# Reshaping a minibinder against the ATP-cone domain of NrdR

NrdR is a bacterial transcriptional repressor of ribonucleotide reductase genes. The target here is its ATP-cone domain from Streptococcus pneumoniae, and the site is a mostly helical surface where hydrophobic side chains lie among charged and polar ones.

Target sequence: LVVVKKDGTREQFSRDKIFNGIIRSAQKRPVSSDEINMVVNRIEQKLRGRNENEIQSEDIGSLVMEELAELDEITYVRFASVYRSFKDVSE

Starting minibinder, 79 residues long: SLLKKLEDEALMAEIRSDFGAIKAEFLRTGDAANTIDKADDALDGYDADQEAKGGQPSPEVIEVFVKQMSNVLKAIAAN

Predicted starting complex, target first:
């Protein structure tokens, strides 16, 4: 499974990158690593279920925000605010 | 309801004002860590208030938090 970034570069799908991004947003929140692993599992299942070899990095961000909105509102705000701040600064 | 709508509008205005002040202080001091702590404290205060009421914030209120927090983060990144 290959992730296509906005600049067109490609990288392998990484569970660890998604997990670590969520962990940073969930600091001090009542959200366990097991709950975060379940979120990452659901995201991976949804992406692989598309039956596609390539996915857009924007799709991953959107799925994470959907999951976090149900998991913990503050975690969602922190994640979404970082994601939105990058829109004006290339990364 | 009308009462809920008025409460949400007041909360959104408060959020904009609080985060505007946090951003302005950062622009004066340059202290990024303190600014992040203050923004986090504002979010924690909101969360505690909502938990005490047992209510769910409207999507509009949540998006104002996202927007305001992102504005603080952008200010830090630009400096």
């Amino acid at each position: 499974l290959v992730v296509v970034k906005k600049d067109g570069t490609r990288e392998q799908f990484s569970r660890d990158k998604i997990f670590n991004g969520i962990i940073r947003s969930a600091q001090k929140r009542p959200v366990s690593s097991d709950e975060i692993n379940m979120v990452v599992n659901r995201i991976e299942q949804k992406l692989r279920g598309r039956n596609e070899n390539e996915i857009q990095s924007e799709d991953i961000g959107s799925l994470v925000m959907e999951e976090l909105a149900e998991l913990d509102e503050i975690t969602y705000v922190r994640f979404a605010s970082v994601y939105r701040s990058f829109k004006d600064v290339s990364e | 309801s009308l009462l809920k709508k008025l409460e949400d509008e007041a909360l959104m205005a408060e959020i904009r004002s609080d985060f505007g002040a946090i951003k302005a202080e950062f622009l004066r001091t340059g202290d990024a860590a303190n600014t992040i702590d203050k923004a986090d404290d504002a979010l924690d205060g909101y969360d505690a208030d909502q938990e005490a009421k047992g209510g769910q914030p409207s999507p509009e209120v949540i998006e104002v938090f996202v927007k305001q927090m992102s504005n603080v983060l952008k200010a830090i990144a630009a400096n």

The binder meets the target through helix 2, helix 3 and the loop between them. Acidic residues on helix 2 pair with the target's R29 and R78, while helix 3 runs along the target from Y76 to S85.

All structures and binding effects here come from computer prediction, with nothing measured. Each candidate is made from the best design so far, called the reference, and compared with it. Mutations are always in the binder.

## D to W at position 40

What happens when an acid on helix 2 becomes a large aromatic? Predicted binding hardly moves, so the starting design remains the reference. D40 forms a salt bridge with the target's R78, whereas W40 lies against both R78 and Q27. The added surface may offset the lost charge pair.

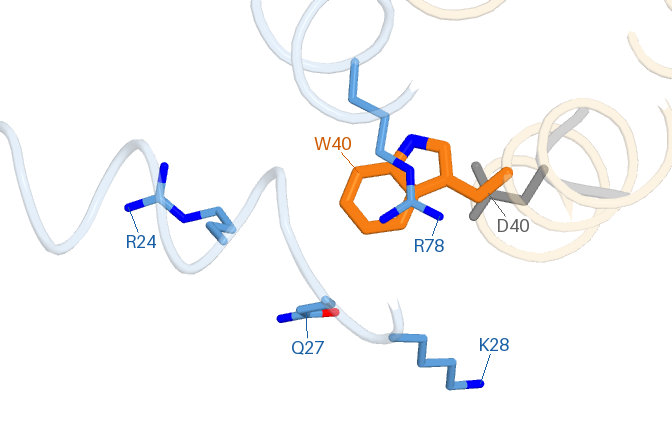
D to W at position 40, with the old side chain in gray, the new one in orange, and target residues R24, Q27, K28 and R78 in blue. The close-ups each come from a single predicted structure, whose polar contacts are dashed; the text follows the consensus of the predictions, so the two can differ.

## D to N at position 40

What if the same residue keeps its shape and drops its charge? The prediction is again level, and the mutation is set aside. N40 replaces the salt bridge with a hydrogen bond to the target's R78, suggesting that the starting design can do without this charge.

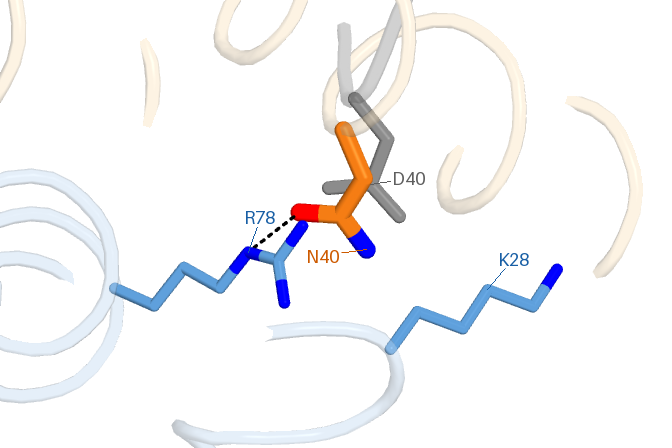
D to N at position 40, beside target residues K28 and R78.

## F to M at position 65

How does methionine compare with phenylalanine on helix 3? It brings a large predicted gain, and this candidate becomes the reference.

Both side chains rest against the target's V77. Elsewhere, the binder's D44 gains a salt bridge to target R29 and its D40 settles against target R78, while its P57 leaves target E73. A plausible reading is that flexible methionine fits the valine better than a rigid ring does, letting helix 2 seat more closely.

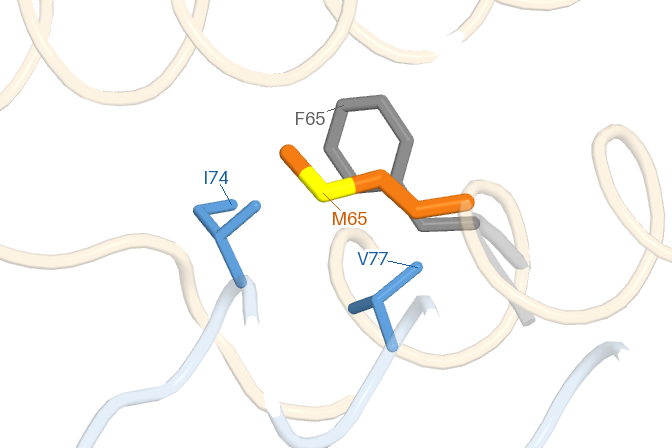
F to M at position 65, with target residues I74 and V77.

## L to E at position 43 and D to W at position 44

What comes of giving helix 2 a new acid and a neighboring tryptophan? The result is a large predicted loss, and neither is kept.

In the reference, L43 covers the target's I74 and V77, and D44 bridges to its R29 and R78. The mutant cannot be placed reliably, so its contacts are unknown. Putting charge on a hydrophobic patch and removing the arginines' partner could each be costly.

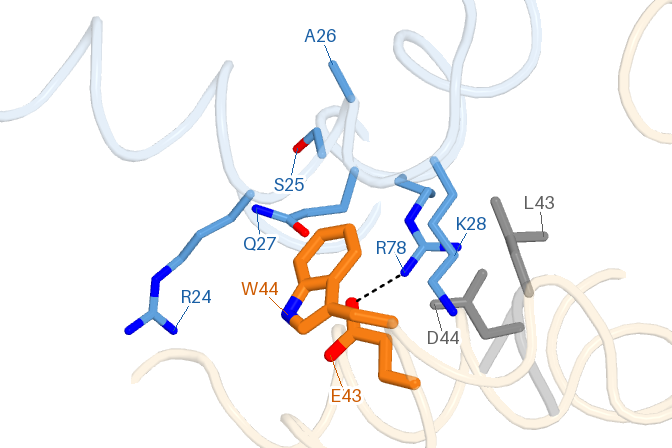
L to E at position 43 and D to W at position 44, with the old binder overlaid on the new pose near target residues R24 to K28 and R78.

## Q to N at position 56 and M to S at position 69

How do shorter side chains fare in the loop and helix 3? They give a predicted loss, so the reference stands.

Position 56 only grazes the target's E73 in either form. M69 sits against target S81, which S69 scarcely reaches, and the binder's D44 loses its salt bridge to target R78. Reduced packing at 69 is a likely cause, though the pair does not isolate it.

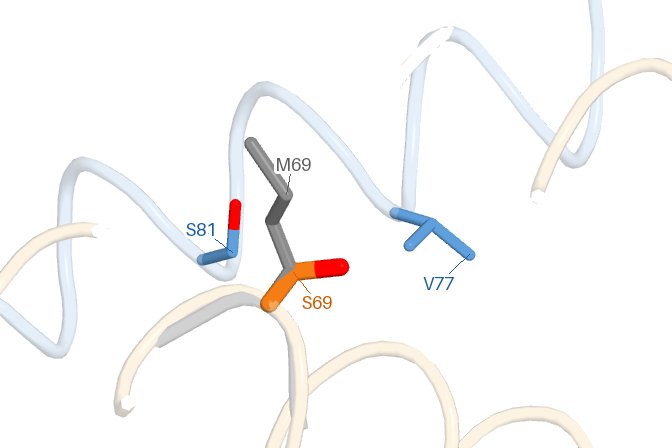
M to S at position 69, near target residues V77 and S81.

## D to N at position 40 and Q to K at position 56

What does N40 do alongside a loop lysine? Together they yield a slight predicted gain and are carried forward.

N40 stays against the target's R78 without the salt bridge, and K56, like the glutamine, only brushes target E73. The contacts offer no clear explanation for the gain.

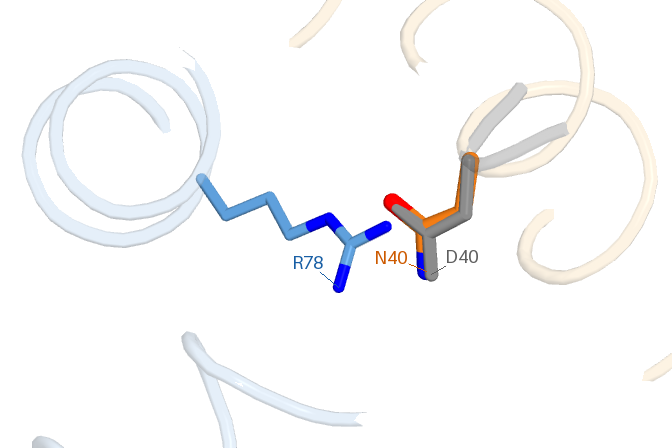
D to N at position 40, next to target residue R78.

## I to V at position 15 and K to E at position 67

Does trimming helix 1 while reversing a charge on helix 3 matter? Predicted binding is about the same, and the reference is retained. Position 15 has no lasting contact with the target, and position 67 merely skims its R84 with either charge, so both appear peripheral.

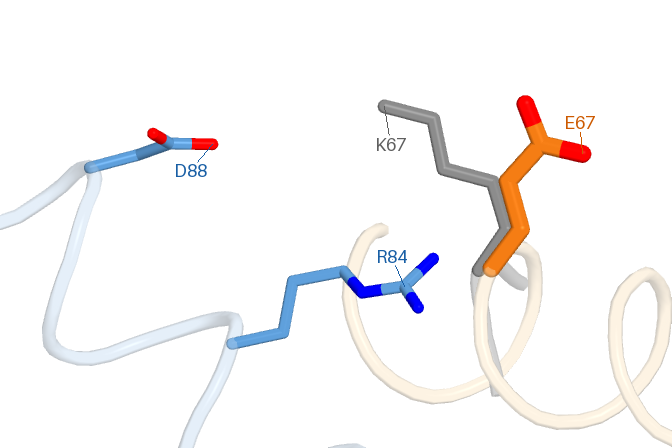
K to E at position 67, with target residues R84 and D88.

## N to L at position 40 and E to W at position 63

What if two polar interface residues turn hydrophobic? A large predicted loss follows, and the candidate is dropped.

L40 still touches the target's R78, as N40 does. W63, however, gives up the salt bridge to target R84 and finds no stable partner, while the binder's neighboring I62 loses target E73 and V77. This points toward position 63, although L40 may contribute.

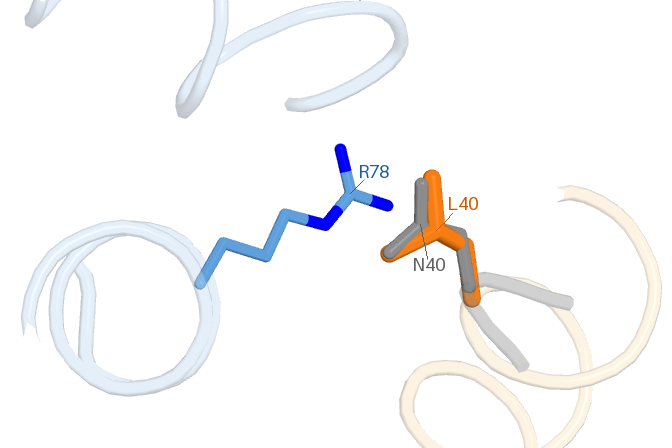
N to L at position 40, beside target residue R78.

## P to Y at position 57

How does the loop respond to tyrosine in place of proline? There is no clear predicted change, so proline stays. P57 has no persistent target contact in this reference, while Y57 leans on the target's E73 and makes a backbone hydrogen bond to it. The binder's K56 also pairs with target E70. Added contacts evidently do not guarantee a predicted gain.

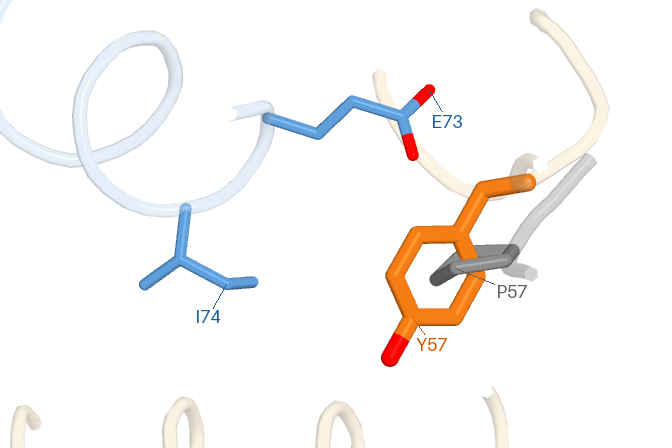
P to Y at position 57, with target residues E73 and I74.

## D to S at position 47 and V to I at position 66

What about removing an acid from helix 2 and enlarging a valine on helix 3? The prediction holds steady, as does the reference.

D47 pairs with the target's R29 but sits near the like-charged E73. S47 trades both interactions for a hydrogen bond to E73, and these effects may cancel. I66 keeps the valine's contacts and adds target Y76 and S81, without evident benefit.

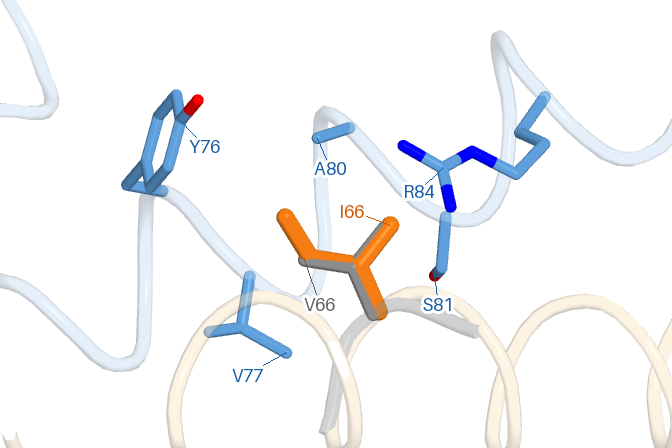
V to I at position 66, among target residues Y76, V77, A80, S81 and R84.

## I to L at position 22 and P to F at position 57

How does a loop phenylalanine fare alongside a conservative swap in helix 1? This pair produces a predicted gain and becomes the reference.

Unlike proline, F57 rests on the target's E73 and forms a backbone hydrogen bond with it. The binder's K56 gains a salt bridge to target E70, and its N40 a hydrogen bond to target R78. Position 22 has no regular target contact before or after. Since tyrosine makes similar loop contacts without a gain, F57 cannot take sole credit, and L22 may act through the binder's own packing.

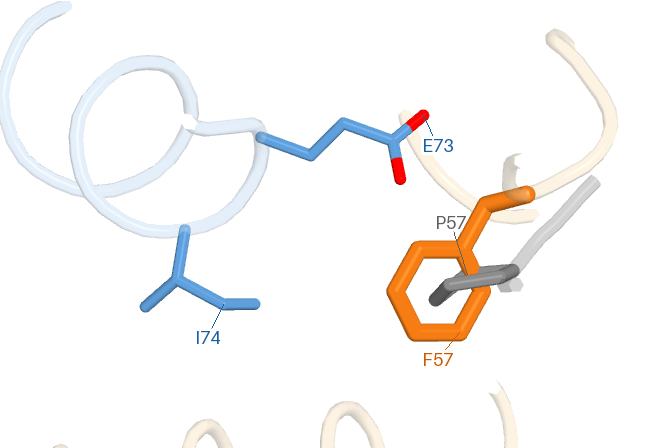
P to F at position 57, with target residues E73 and I74.

## N to D at position 40

What happens if the original aspartate returns? It causes a predicted loss, so N40 stays.

D40 restores the salt bridge to the target's R78, but the binder's K56 and E63 lose theirs to target E70 and R84, and its F57 no longer rests on target E73. Because D and N are level in the starting design, the preference for N seems to depend on the surrounding mutations.

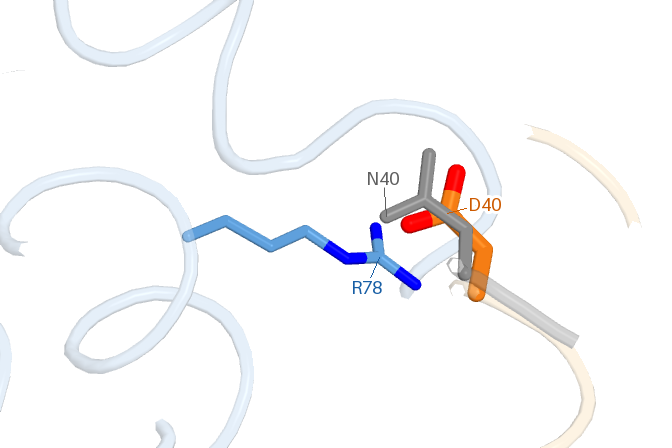
N to D at position 40, next to target residue R78.

## D to S at position 47 and K to R at position 74

Does serine at 47 shift anything when paired with arginine at 74? Predicted binding is essentially unchanged, and neither is adopted. S47 holds the target's R29 by a hydrogen bond in place of a salt bridge. R74 keeps the lysine's contact with target S85 and adds a hydrogen bond to the backbone of target R84. Both look like workable substitutes.

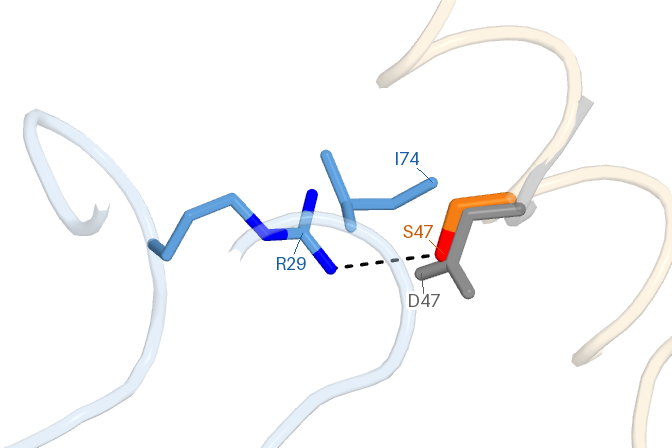
D to S at position 47, with target residues R29 and I74.

## D to V at position 44 and D to P at position 47

What if both aspartates give way to nonpolar residues? The outcome is a predicted loss, leaving the reference in place.

V44 loses the salt bridges to the target's R29 and R78, and P47 loses hold of target R29 and I74. Proline may also distort helix 2, whose L43 slips off target I74. As serine is tolerated at 47, the missing charge at that position is unlikely to be the whole cause.

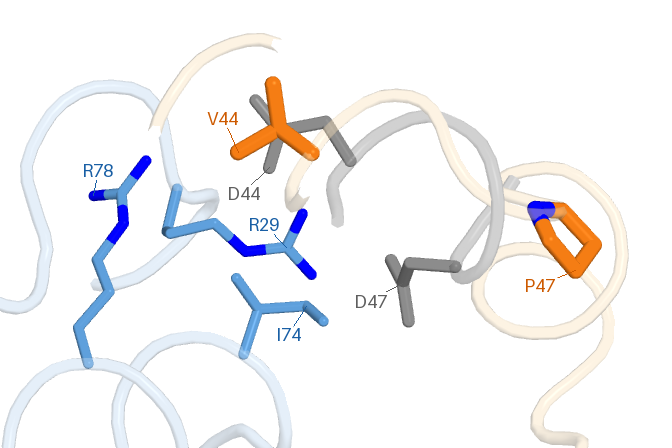
D to V at position 44 and D to P at position 47, near target residues R29, I74 and R78.

## N to M at position 40 and M to H at position 69

How does the binder fare with methionine at 40 and histidine at 69? The candidate shows a predicted loss and is discarded.

M40 touches the target's R78 but lacks asparagine's hydrogen bond. H69 keeps contact with target S81, hydrogen bonds to it and reaches R78. The lost bond could matter, as could placing a polar ring where a flexible hydrophobic chain sat.

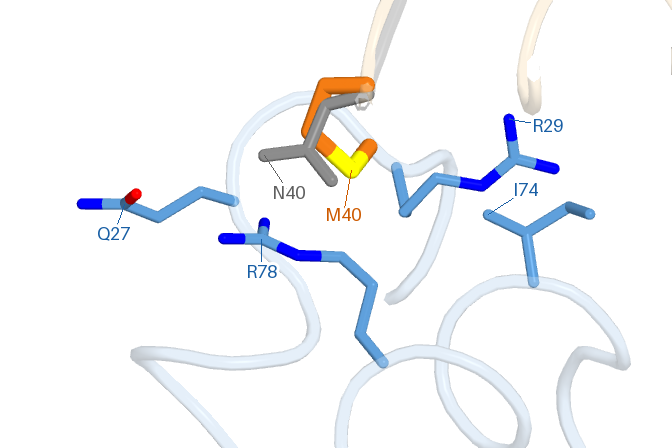
N to M at position 40, with target residues Q27, R29, I74 and R78.

## F to K at position 57 and S to Y at position 70

What do a lysine in the loop and a tyrosine on helix 3 bring? They bring a large predicted loss and are not kept.

K57 exchanges phenylalanine's packing and backbone hydrogen bond for a salt bridge with the target's E73. Y70 reaches beyond serine's partners, target S81 and R84, to S85 and D88. Meanwhile the binder's I62 and V66 lose target V77 and R84, respectively. The bulky tyrosine may lever helix 3 away, though either mutation could be responsible.

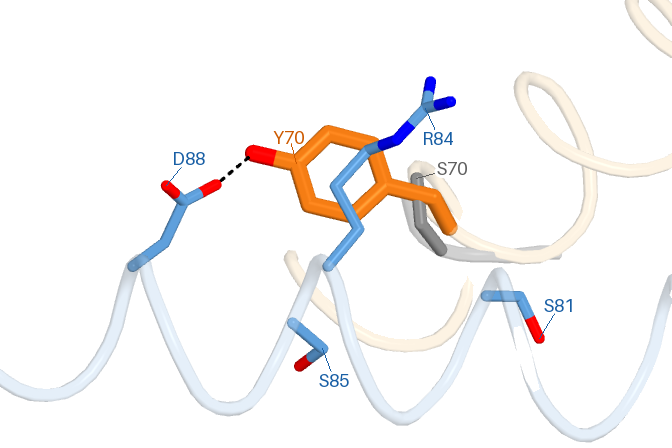
S to Y at position 70, with target residues S81, R84, S85 and D88.

## A to K at positions 21 and 77

Does turning two alanines into lysines make a difference? The prediction is flat, and the alanines remain. Position 21 has no consistent target partner either way. A77 hardly reaches the target's F86, whereas K77 contacts target F86 and V89 and hydrogen bonds to the S85 backbone. These contacts at the rim seem to add little.

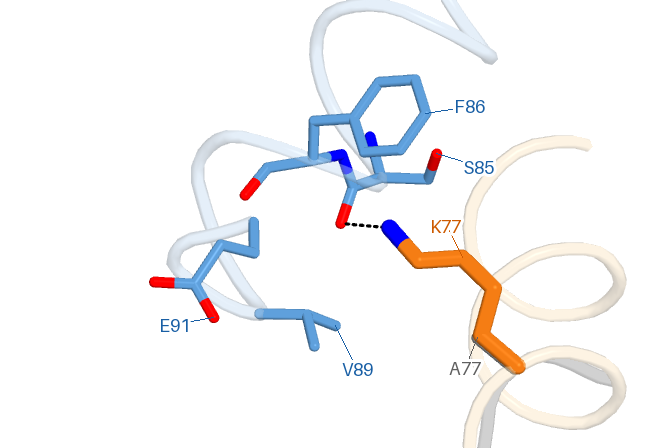
A to K at position 77, near target residues S85, F86, V89 and E91.

## D to S at position 47 and V to I at position 66, revisited

How does this pair behave with L22 and F57 in place? Once more it is neutral in the prediction, and the reference is kept. This time S47 replaces the salt bridge to the target's R29 with a hydrogen bond to the same residue, while I66 adds target Y76 to the valine's contacts. Both positions appear to allow modest changes.

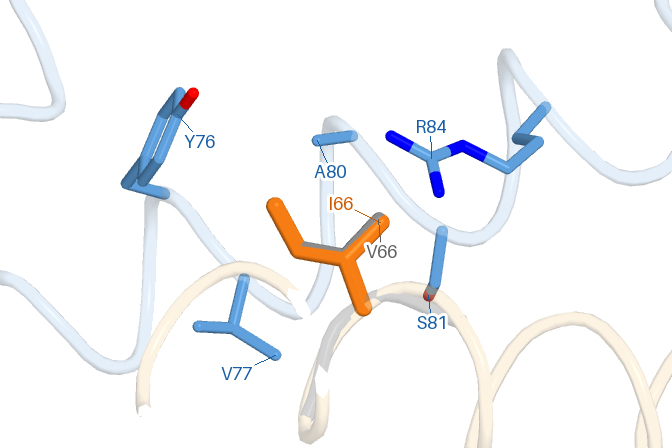
V to I at position 66, with target residues Y76, V77, A80, S81 and R84.

## The final design

The best design overall is the reference formed by I to L at position 22 and P to F at position 57. It also carries F to M at position 65, D to N at position 40 and Q to K at position 56. It shows a large predicted gain over the start, with a confidently modelled interface.

Final sequence: SLLKKLEDEALMAEIRSDFGALKAEFLRTGDAANTIDKANDALDGYDADQEAKGGKFSPEVIEVMVKQMSNVLKAIAAN

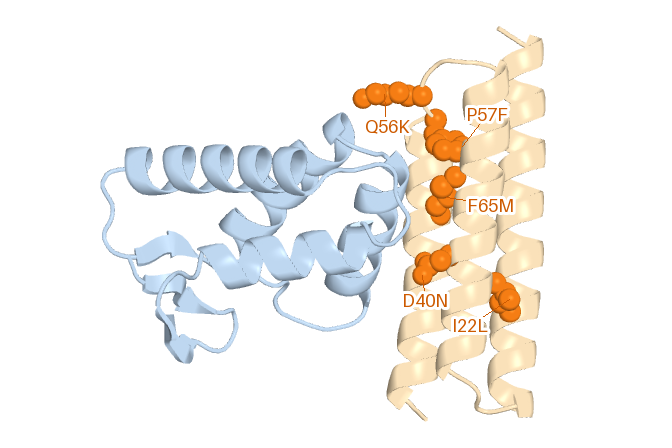
The final complex, with the target in pale blue, the binder in pale orange and side chains that differ from the start as orange spheres.

## What this target wants from a binder

The predictions favor hydrophobic cover for the target's V77 and its neighbors, supplied by the binder's L43, I62, M65 and V66 and continued by M69 and L73 around target S81. Methionine over phenylalanine at 65 is the clearest single preference.

Around that center, they favor acids at binder positions 44 and 63, facing the target's R29, R78 and R84. In the final setting, neutral N40 is preferred to aspartate, and position 47 accepts aspartate or serine. The binder's K56 and F57 meet the target's E70 and E73, though each improves the prediction only as part of a tested pair.

The changes to avoid come mostly from paired mutations, so the blame is tentative: charge at binder position 43, hydrophobic replacements at 44 or 63, proline at 47, serine or histidine at 69, and lysine at 57 with a bulky residue at 70. Preserving the central packing and its flanking salt bridges appears to matter more to predicted binding than adding contacts at the rim.